Designing an antibody Fv against 3-isopropylmalate dehydratase

A surface of acidic side chains, small polar residues and exposed backbone is difficult to grip, because a binder must replace the hydrogen bonds those groups make with water while covering the nonpolar spots among them. That was the problem posed by this site, largely loops and strands, on 3-isopropylmalate dehydratase from Burkholderiales. All structures and outcomes here were computed, and none was confirmed by experiment.

Target sequence: MTNWIQQGNAHVLGDNVPHDGGMISFDKVIGRVIDPEELTPLLFKEVDPTLASRIGPGDFIVAGKNFLAGKAHNNALYALKALGVGILCESMGVRAYQGVYNLPVLCLKDCKDISHLIGDGDALQVNYQTGEVRNLSSGQDYSFSPMPTGVQSIIEQGGTLGMLTQHLKNNPQLGELA

Starting Fv: VH: EVQLQESGAELMKPGASVKISCKATGYDITDSSMEWIKQRPGHSLEWIGEINPYRGKTYYNEKVKGKVTFTADASSNTAYMQLSSLTSEDSAVYYCARTTRDSSYWGQGTTLTVSS VL: DIELTQSPATLSVTPGDSVSLSCRASQSIGNLLHWYQQKSHESPRLLIKYATTLLSGIPSRFSGSGSGTDFTLSINSVETEDFGVYFCQQQYSRPYTFGGGTKLDIK

A model of the two together, with the target as the first chain:
Amino acid sequence: MTNWIQQGNAHVLGDNVPHDGGMISFDKVIGRVIDPEELTPLLFKEVDPTLASRIGPGDFIVAGKNFLAGKAHNNALYALKALGVGILCESMGVRAYQGVYNLPVLCLKDCKDISHLIGDGDALQVNYQTGEVRNLSSGQDYSFSPMPTGVQSIIEQGGTLGMLTQHLKNNPQLGELA
Amino acid sequence: EVQLQESGAELMKPGASVKISCKATGYDITDSSMEWIKQRPGHSLEWIGEINPYRGKTYYNEKVKGKVTFTADASSNTAYMQLSSLTSEDSAVYYCARTTRDSSYWGQGTTLTVSS
Amino acid sequence: DIELTQSPATLSVTPGDSVSLSCRASQSIGNLLHWYQQKSHESPRLLIKYATTLLSGIPSRFSGSGSGTDFTLSINSVETEDFGVYFCQQQYSRPYTFGGGTKLDIK
Repeated sequence: MTNWIQQGNAHVLGDNVPHDGGMISFDKVIGRVIDPEELTPLLFKEVDPTLASRIGPGDFIVAGKNFLAGKAHNNALYALKALGVGILCESMGVRAYQGVYNLPVLCLKDCKDISHLIGDGDALQVNYQTGEVRNLSSGQDYSFSPMPTGVQSIIEQGGTLGMLTQHLKNNPQLGELA
Repeated sequence: EVQLQESGAELMKPGASVKISCKATGYDITDSSMEWIKQRPGHSLEWIGEINPYRGKTYYNEKVKGKVTFTADASSNTAYMQLSSLTSEDSAVYYCARTTRDSSYWGQGTTLTVSS
Repeated sequence: DIELTQSPATLSVTPGDSVSLSCRASQSIGNLLHWYQQKSHESPRLLIKYATTLLSGIPSRFSGSGSGTDFTLSINSVETEDFGVYFCQQQYSRPYTFGGGTKLDIK
């Protein structure tokens, strides 16, 4: 069962932070690295090198417009998945968003002005199913667009890999033919 | 390994200012936030604040706003805390600390005594 | 500011005893609670982060539990090196306050 309500600290970023050369270095993208243990200490080194060491389990990346800009790679999202870190952002491209929820990583996009409403380090409680964001440090509450019901269904099934795994369990002969 | 070395003990007069240093070895100070903690004799630990040495962004406990100033010098790998307008209530041990998701490193503490 | 109330203030035990130290927050702080040990004339030492996560190098006789407002640090079979003062700290809201401490004394 997906835990739609998460609590942790916010790590605030600006606009147009790309996956390649922002969230993670280009050499990890080219090398196709997805190991969370290798990626976690390297997160956001080119944006703010103090972030990787302080992002904790259940925390939130709070970003501005066009988060995960550029090519829709998802290597570094495996580190967020392993930590249970979610994303709140003002906007994200369609292909980037698909890479996020298919993993899955919990995300609210279309959060107008979120990176200016949330202070760095603020404690948040976020309901990804309803789009409700409570800033426990400031006492301010916000209501944003929830994750669409179709996307919620994908997440409940464990993303793309979870859905494939369940299909193979229901049809074991398919695994033997491979 | 990671170590934080603070400057030595200080004996100061009321009204003076003092600057405590925290030299890091084993890592680049711009790779992690630095916290400062006060402990008066017989009292608990008091969080003074923190600095992001890469951006220079600081956060202070409201109780010490206007009294303390954090700075960092990447070239010397050293963080600083300056206390101004000293009073006897500033007599304490002051720690710098680097706390990450899975580790914590503390300086040895700097004893400040403000004689009345 | 979030207040953390630790109890008891002092706990006298014999090595080999098992003990539990309490930390209560003035409001819910989720799991954003950390435990430190401080021995006489030493810097604090982090034992547990996020209420339950034991740091590398800390003996397994230490454990943490709780969430929300009520947290417990447990020491199974206290050893002589465990005597000192234990502090909880919250990382929920700045300023990141500490509790008043529990002194663990030899009986």

Numbering is sequential along each chain and follows no antibody scheme. Binder residues are marked heavy or light, and all others belong to the target. Each mutant was made from, and compared with, the best design so far, called the template.

The first mutant carried R to M at heavy position 55 and Q to Y at light position 91. The predicted effect was weaker binding, and the template stood. Heavy M55 still lay against target D48 but could not form arginine's salt bridge. Light Y91 only grazed N9, to which the glutamine had made a backbone hydrogen bond. Either polar loss could have mattered.

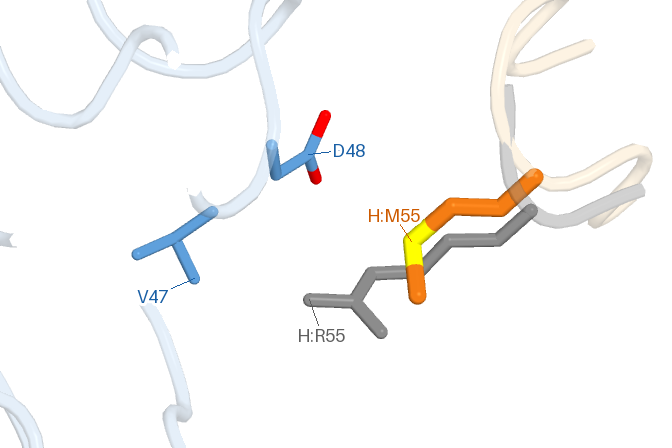
R to M at heavy position 55, with the old side chain gray, the new one orange, and target V47 and D48 blue. Each close-up shows one of several predicted models, with close polar atoms joined by dashes; the text follows the consensus of the predictions, so the two can differ.

With N to L at heavy position 52 and L to P at light position 32, predicted binding dropped sharply, and neither edit was kept. Heavy N52 had hydrogen-bonded to target D48 and T50. Leucine, with no polar group to offer, rested on R54 instead, and heavy Y54 and heavy R55 stopped packing against D48. Light P32 lost a faint contact with N9 and may also have strained its loop, so the cost could not be pinned on one edit.

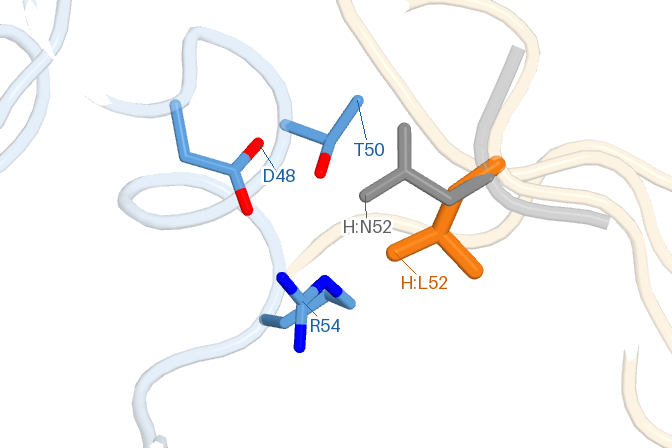
N to L at heavy position 52, with target D48, T50 and R54.

Changing S to G at heavy position 32 and Y to K at light position 92 left a much weaker predicted binder, which was discarded. The contacts explained little. Heavy G32 brushed target T50 and S53 as serine had, while light K92 still met A123 and L136 and added a backbone hydrogen bond to S137. Possibly a charged side chain suited that nonpolar patch poorly, or glycine loosened CDR-H1.

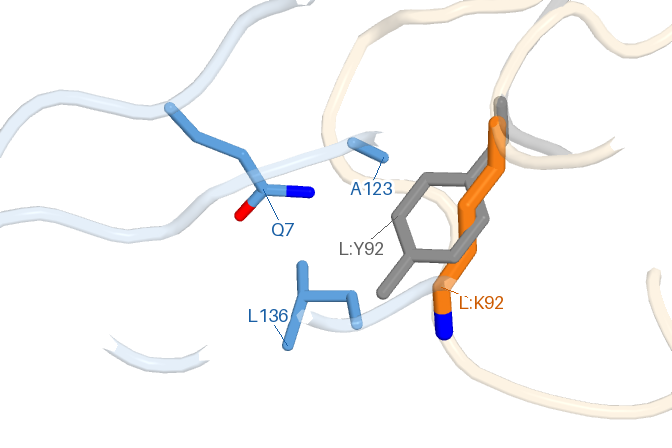
Y to K at light position 92, with target Q7, A123 and L136.

L to K at light position 32 with Y to F at light position 92 was a predicted improvement, and both edits entered the template. Where leucine had hardly reached target N9, light K32 hydrogen-bonded to it and formed a salt bridge with D59. Light F92 stayed on A123 and L136, extended over Q7 and G8, and took over the backbone hydrogen bond to N9 from light Q91. Charge pairing and broader packing were both plausible contributors.

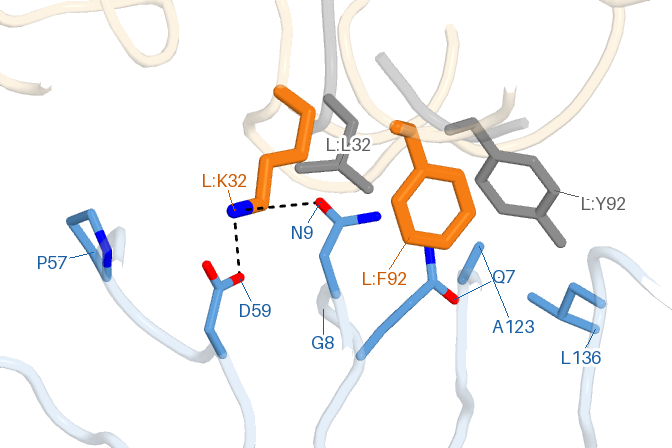
Y to F at light position 92 and L to K at light position 32, with target Q7, G8, N9, D59, A123 and L136.

The pairing of Y to R at heavy position 54 and I to G at light position 29 was computed to be unfavorable for binding and was dropped. Heavy R54 kept tyrosine's contact with target P49 but lost that with D48, and heavy N52 lost its hydrogen bond to D48. Placing a positive charge near an acid had produced no new salt bridge. Light G29 skimmed Q7 as isoleucine had, though it may have supported its loop less well.

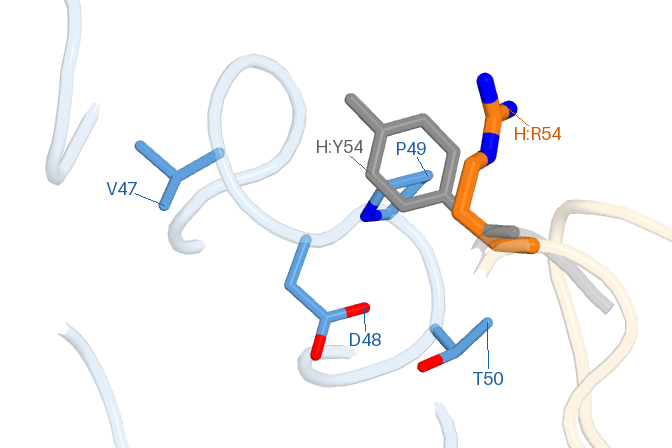
Y to R at heavy position 54, with target D48, P49 and T50.

Under Y to A at heavy position 54 and F to Y at light position 92, modelled binding was essentially unaffected, so the template stayed. Heavy A54 reached target P49 but no longer D48, and heavy N52 lost its bond to D48. Light Y92 kept phenylalanine's contacts and added hydrogen bonds to Q7 and the L124 backbone. Further bonds joined light S28 to Q7 and heavy R55 to the V12 backbone. Gains and losses may have cancelled.

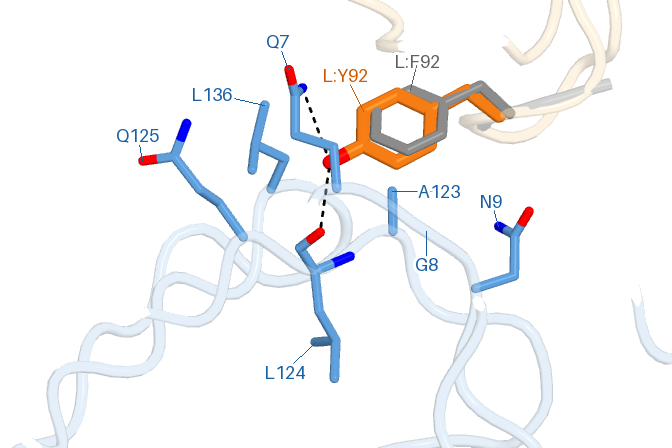
F to Y at light position 92, with target Q7, A123, L124 and L136.

Next came N to Q at heavy position 52 and R to K at light position 94. Binding was expected to be neither stronger nor weaker, and the edits were left out. Neither new residue held the target steadily, so the old hydrogen bonds to D48, T50 and the D120 backbone vanished, as did that from light K32 to N9. Heavy Y54 shifted from D48 and P49 onto T50 and R54, and heavy R55 gained contact with D120. This rearrangement perhaps compensated, suggesting that the lost bonds were replaceable.

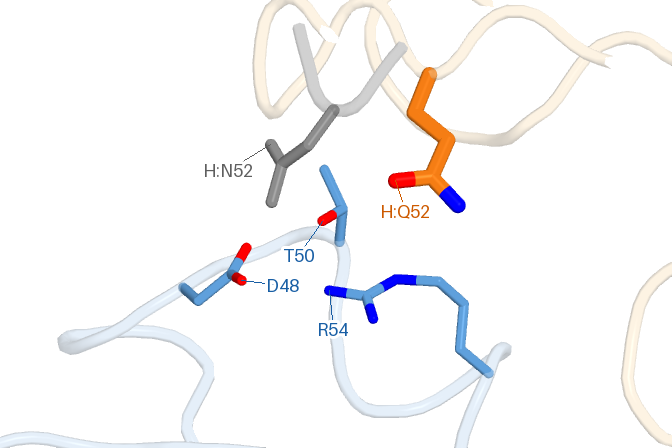
N to Q at heavy position 52, with target D48, T50 and R54.

Given Y to Q at heavy position 54 and R to P at heavy position 101, predicted binding fell steeply, and the template was retained. Heavy R101 had hydrogen-bonded to the backbone of target A52 and I55, and through its own backbone to that of S53. Proline, lacking both a guanidinium group and a backbone NH, merely leaned on S53. Heavy Q54 kept P49 and lost D48, as the tolerated alanine had, which made proline the likelier cause.

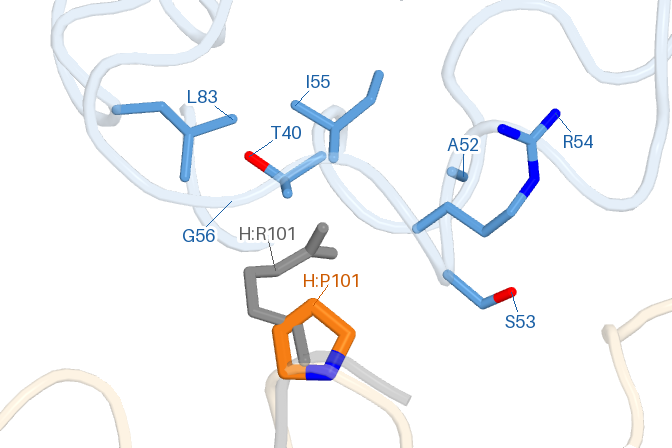
R to P at heavy position 101, with target A52, S53 and I55.

Changing R to L at heavy position 101 and F to H at light position 92 gave a weaker predicted binder, also set aside. Heavy L101 had only glancing contacts with target T40, A52, S53 and I55 in place of arginine's hydrogen bonds. Light H92 gained a hydrogen bond to Q7 and still held N9 and L136, but gave up packing against Q7, G8 and A123. Both the missing donors and the smaller, more polar ring could have contributed.

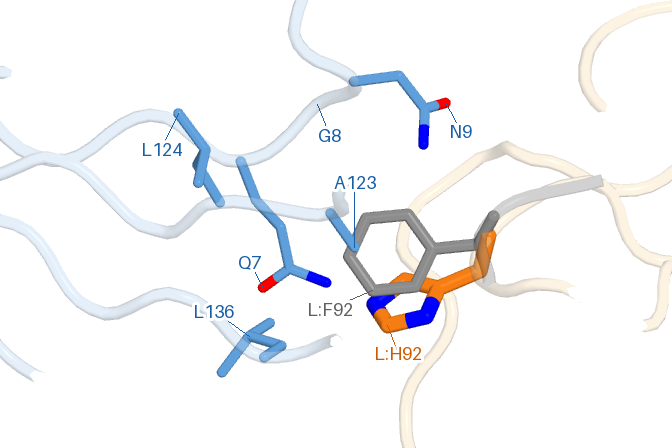
F to H at light position 92, with target Q7, G8, N9, A123 and L136.

Q to E at light position 91 with S to I at light position 93 amounted to a computed improvement, and this mutant became the template. Serine had scarcely met target A123 and S137, whereas light I93 settled against A123 and L136 alongside light F92. Light E91 remained as marginal to N9 as glutamine. Fuller burial of the nonpolar patch by a branched hydrocarbon was the natural reading, although neither edit was tested alone.

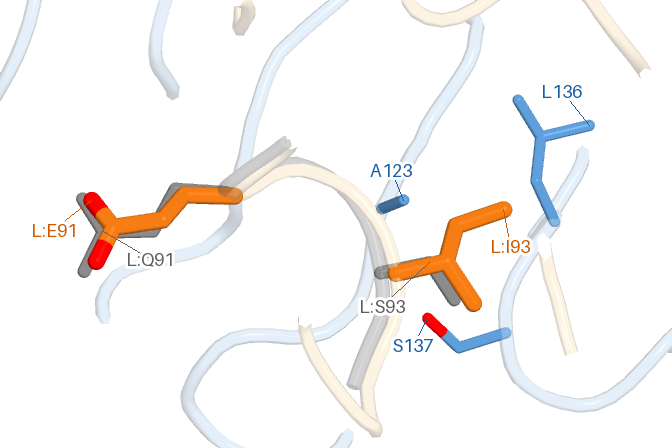
S to I at light position 93 and Q to E at light position 91, with target A123, L136 and S137.

The combination of D to T at heavy position 31 and R to K at heavy position 55 was about neutral for predicted binding and was not adopted. Heavy K55 preserved both the packing and the salt bridge with target D48, so either positive side chain seemed to serve. Heavy T31, like the aspartate, stayed at the fringe near P49, T50 and S53.

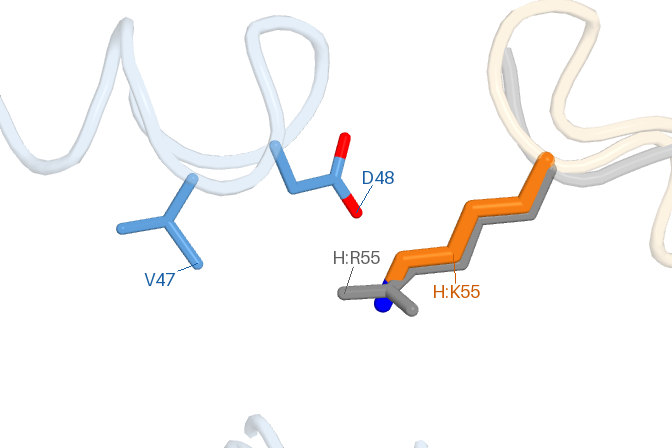
R to K at heavy position 55, with target V47 and D48.

Under N to F at heavy position 52 and I to S at light position 93, modelled binding was worse, and the template held. Heavy F52 lay against target T50 and R54 without asparagine's hydrogen bonds, and both heavy Y54 and heavy R55 came away from D48, breaking the salt bridge. Light S93 surrendered the packing with A123 and L136, although light S28 gained a hydrogen bond to Q7. A bulky ring among polar groups, an uncovered nonpolar patch, or both may have been responsible.

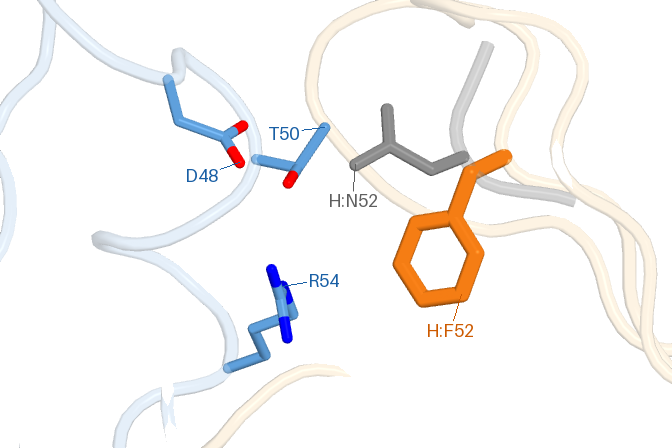
N to F at heavy position 52, with target D48, T50 and R54.

Another mutant joined Y to H at heavy position 54 with F to Y at light position 92. The expected effect on binding was negligible, and the template was unchanged. Heavy H54 covered target D48 and P49 as tyrosine had, yet heavy N52 and heavy R55 lost their hold on D48. Light Y92 again added hydrogen bonds to Q7 and the L124 backbone, while light S28 bonded to Q7 and light K32 reached G8. These gains may have offset even the lost salt bridge.

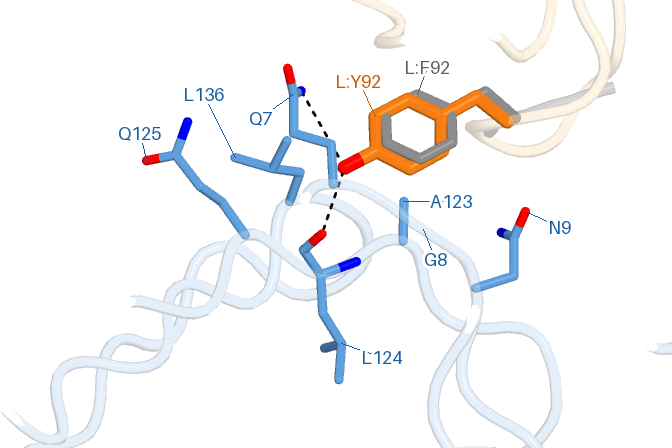
F to Y at light position 92, with target Q7, G8, L124 and L136.

With S to H at heavy position 32 and S to E at light position 28, predicted binding stayed roughly level, and neither edit was taken up. Heavy H32 turned a faint contact with target S53 into a hydrogen bond, while light E28, like serine, only brushed Q7. The new bond perhaps did little more than replace one with water.

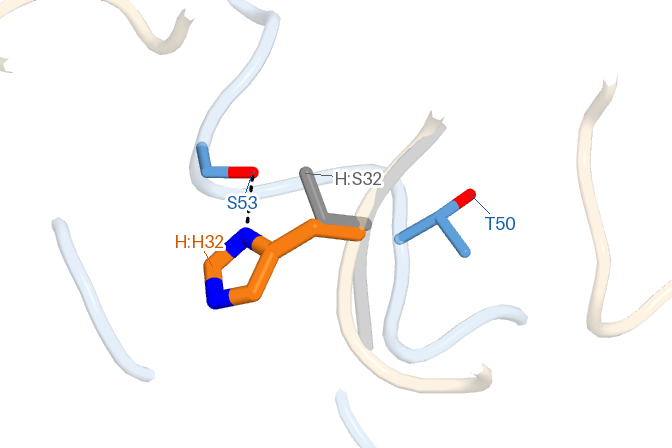
S to H at heavy position 32, with target T50 and S53.

The best design overall kept the starting heavy chain and carried light K32, light E91, light F92 and light I93. It was predicted to bind far better than the starting Fv, and its interface was modelled with confidence.

Final Fv: VH: EVQLQESGAELMKPGASVKISCKATGYDITDSSMEWIKQRPGHSLEWIGEINPYRGKTYYNEKVKGKVTFTADASSNTAYMQLSSLTSEDSAVYYCARTTRDSSYWGQGTTLTVSS VL: DIELTQSPATLSVTPGDSVSLSCRASQSIGNKLHWYQQKSHESPRLLIKYATTLLSGIPSRFSGSGSGTDFTLSINSVETEDFGVYFCQQEFIRPYTFGGGTKLDIK

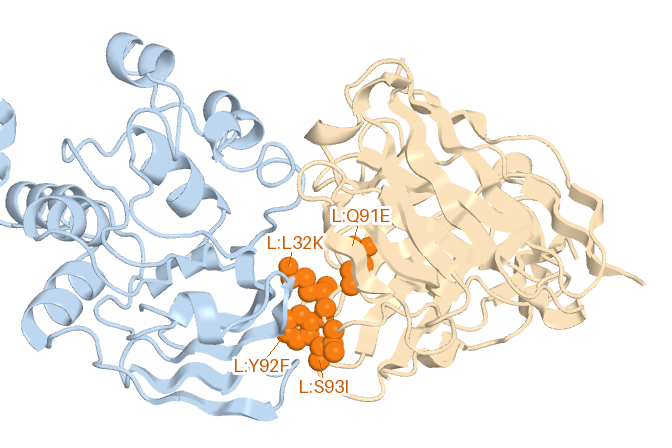
The final complex, with the target pale blue, the binder pale orange and the side chains that differ from the start as orange spheres.

On the light chain, the predictions favored covering target A123 and L136 with phenylalanine or tyrosine at position 92 and isoleucine at 93, and meeting N9 and D59 with lysine at 32. On the heavy chain, they favored arginine at 101 against the backbone from A52 to I55, a polar amide at 52, and arginine or lysine at 55 beside D48, while position 54 accepted tyrosine, histidine or alanine. Light Y50 on P57, heavy T100 on S53, and heavy Y59 and light R94 at the D120 backbone completed the interface.

Because edits came in pairs, the warnings remained inferences. The predictions disfavored mutants with nonpolar replacements at heavy 52, 55 or 101, arginine at heavy 54, lysine or histidine at light 92, or a new glycine or proline in the binding loops. The preferred binder offered hydrogen-bond donors and positive charge to the target's acids and exposed backbone, and hydrophobic bulk to its small nonpolar patch.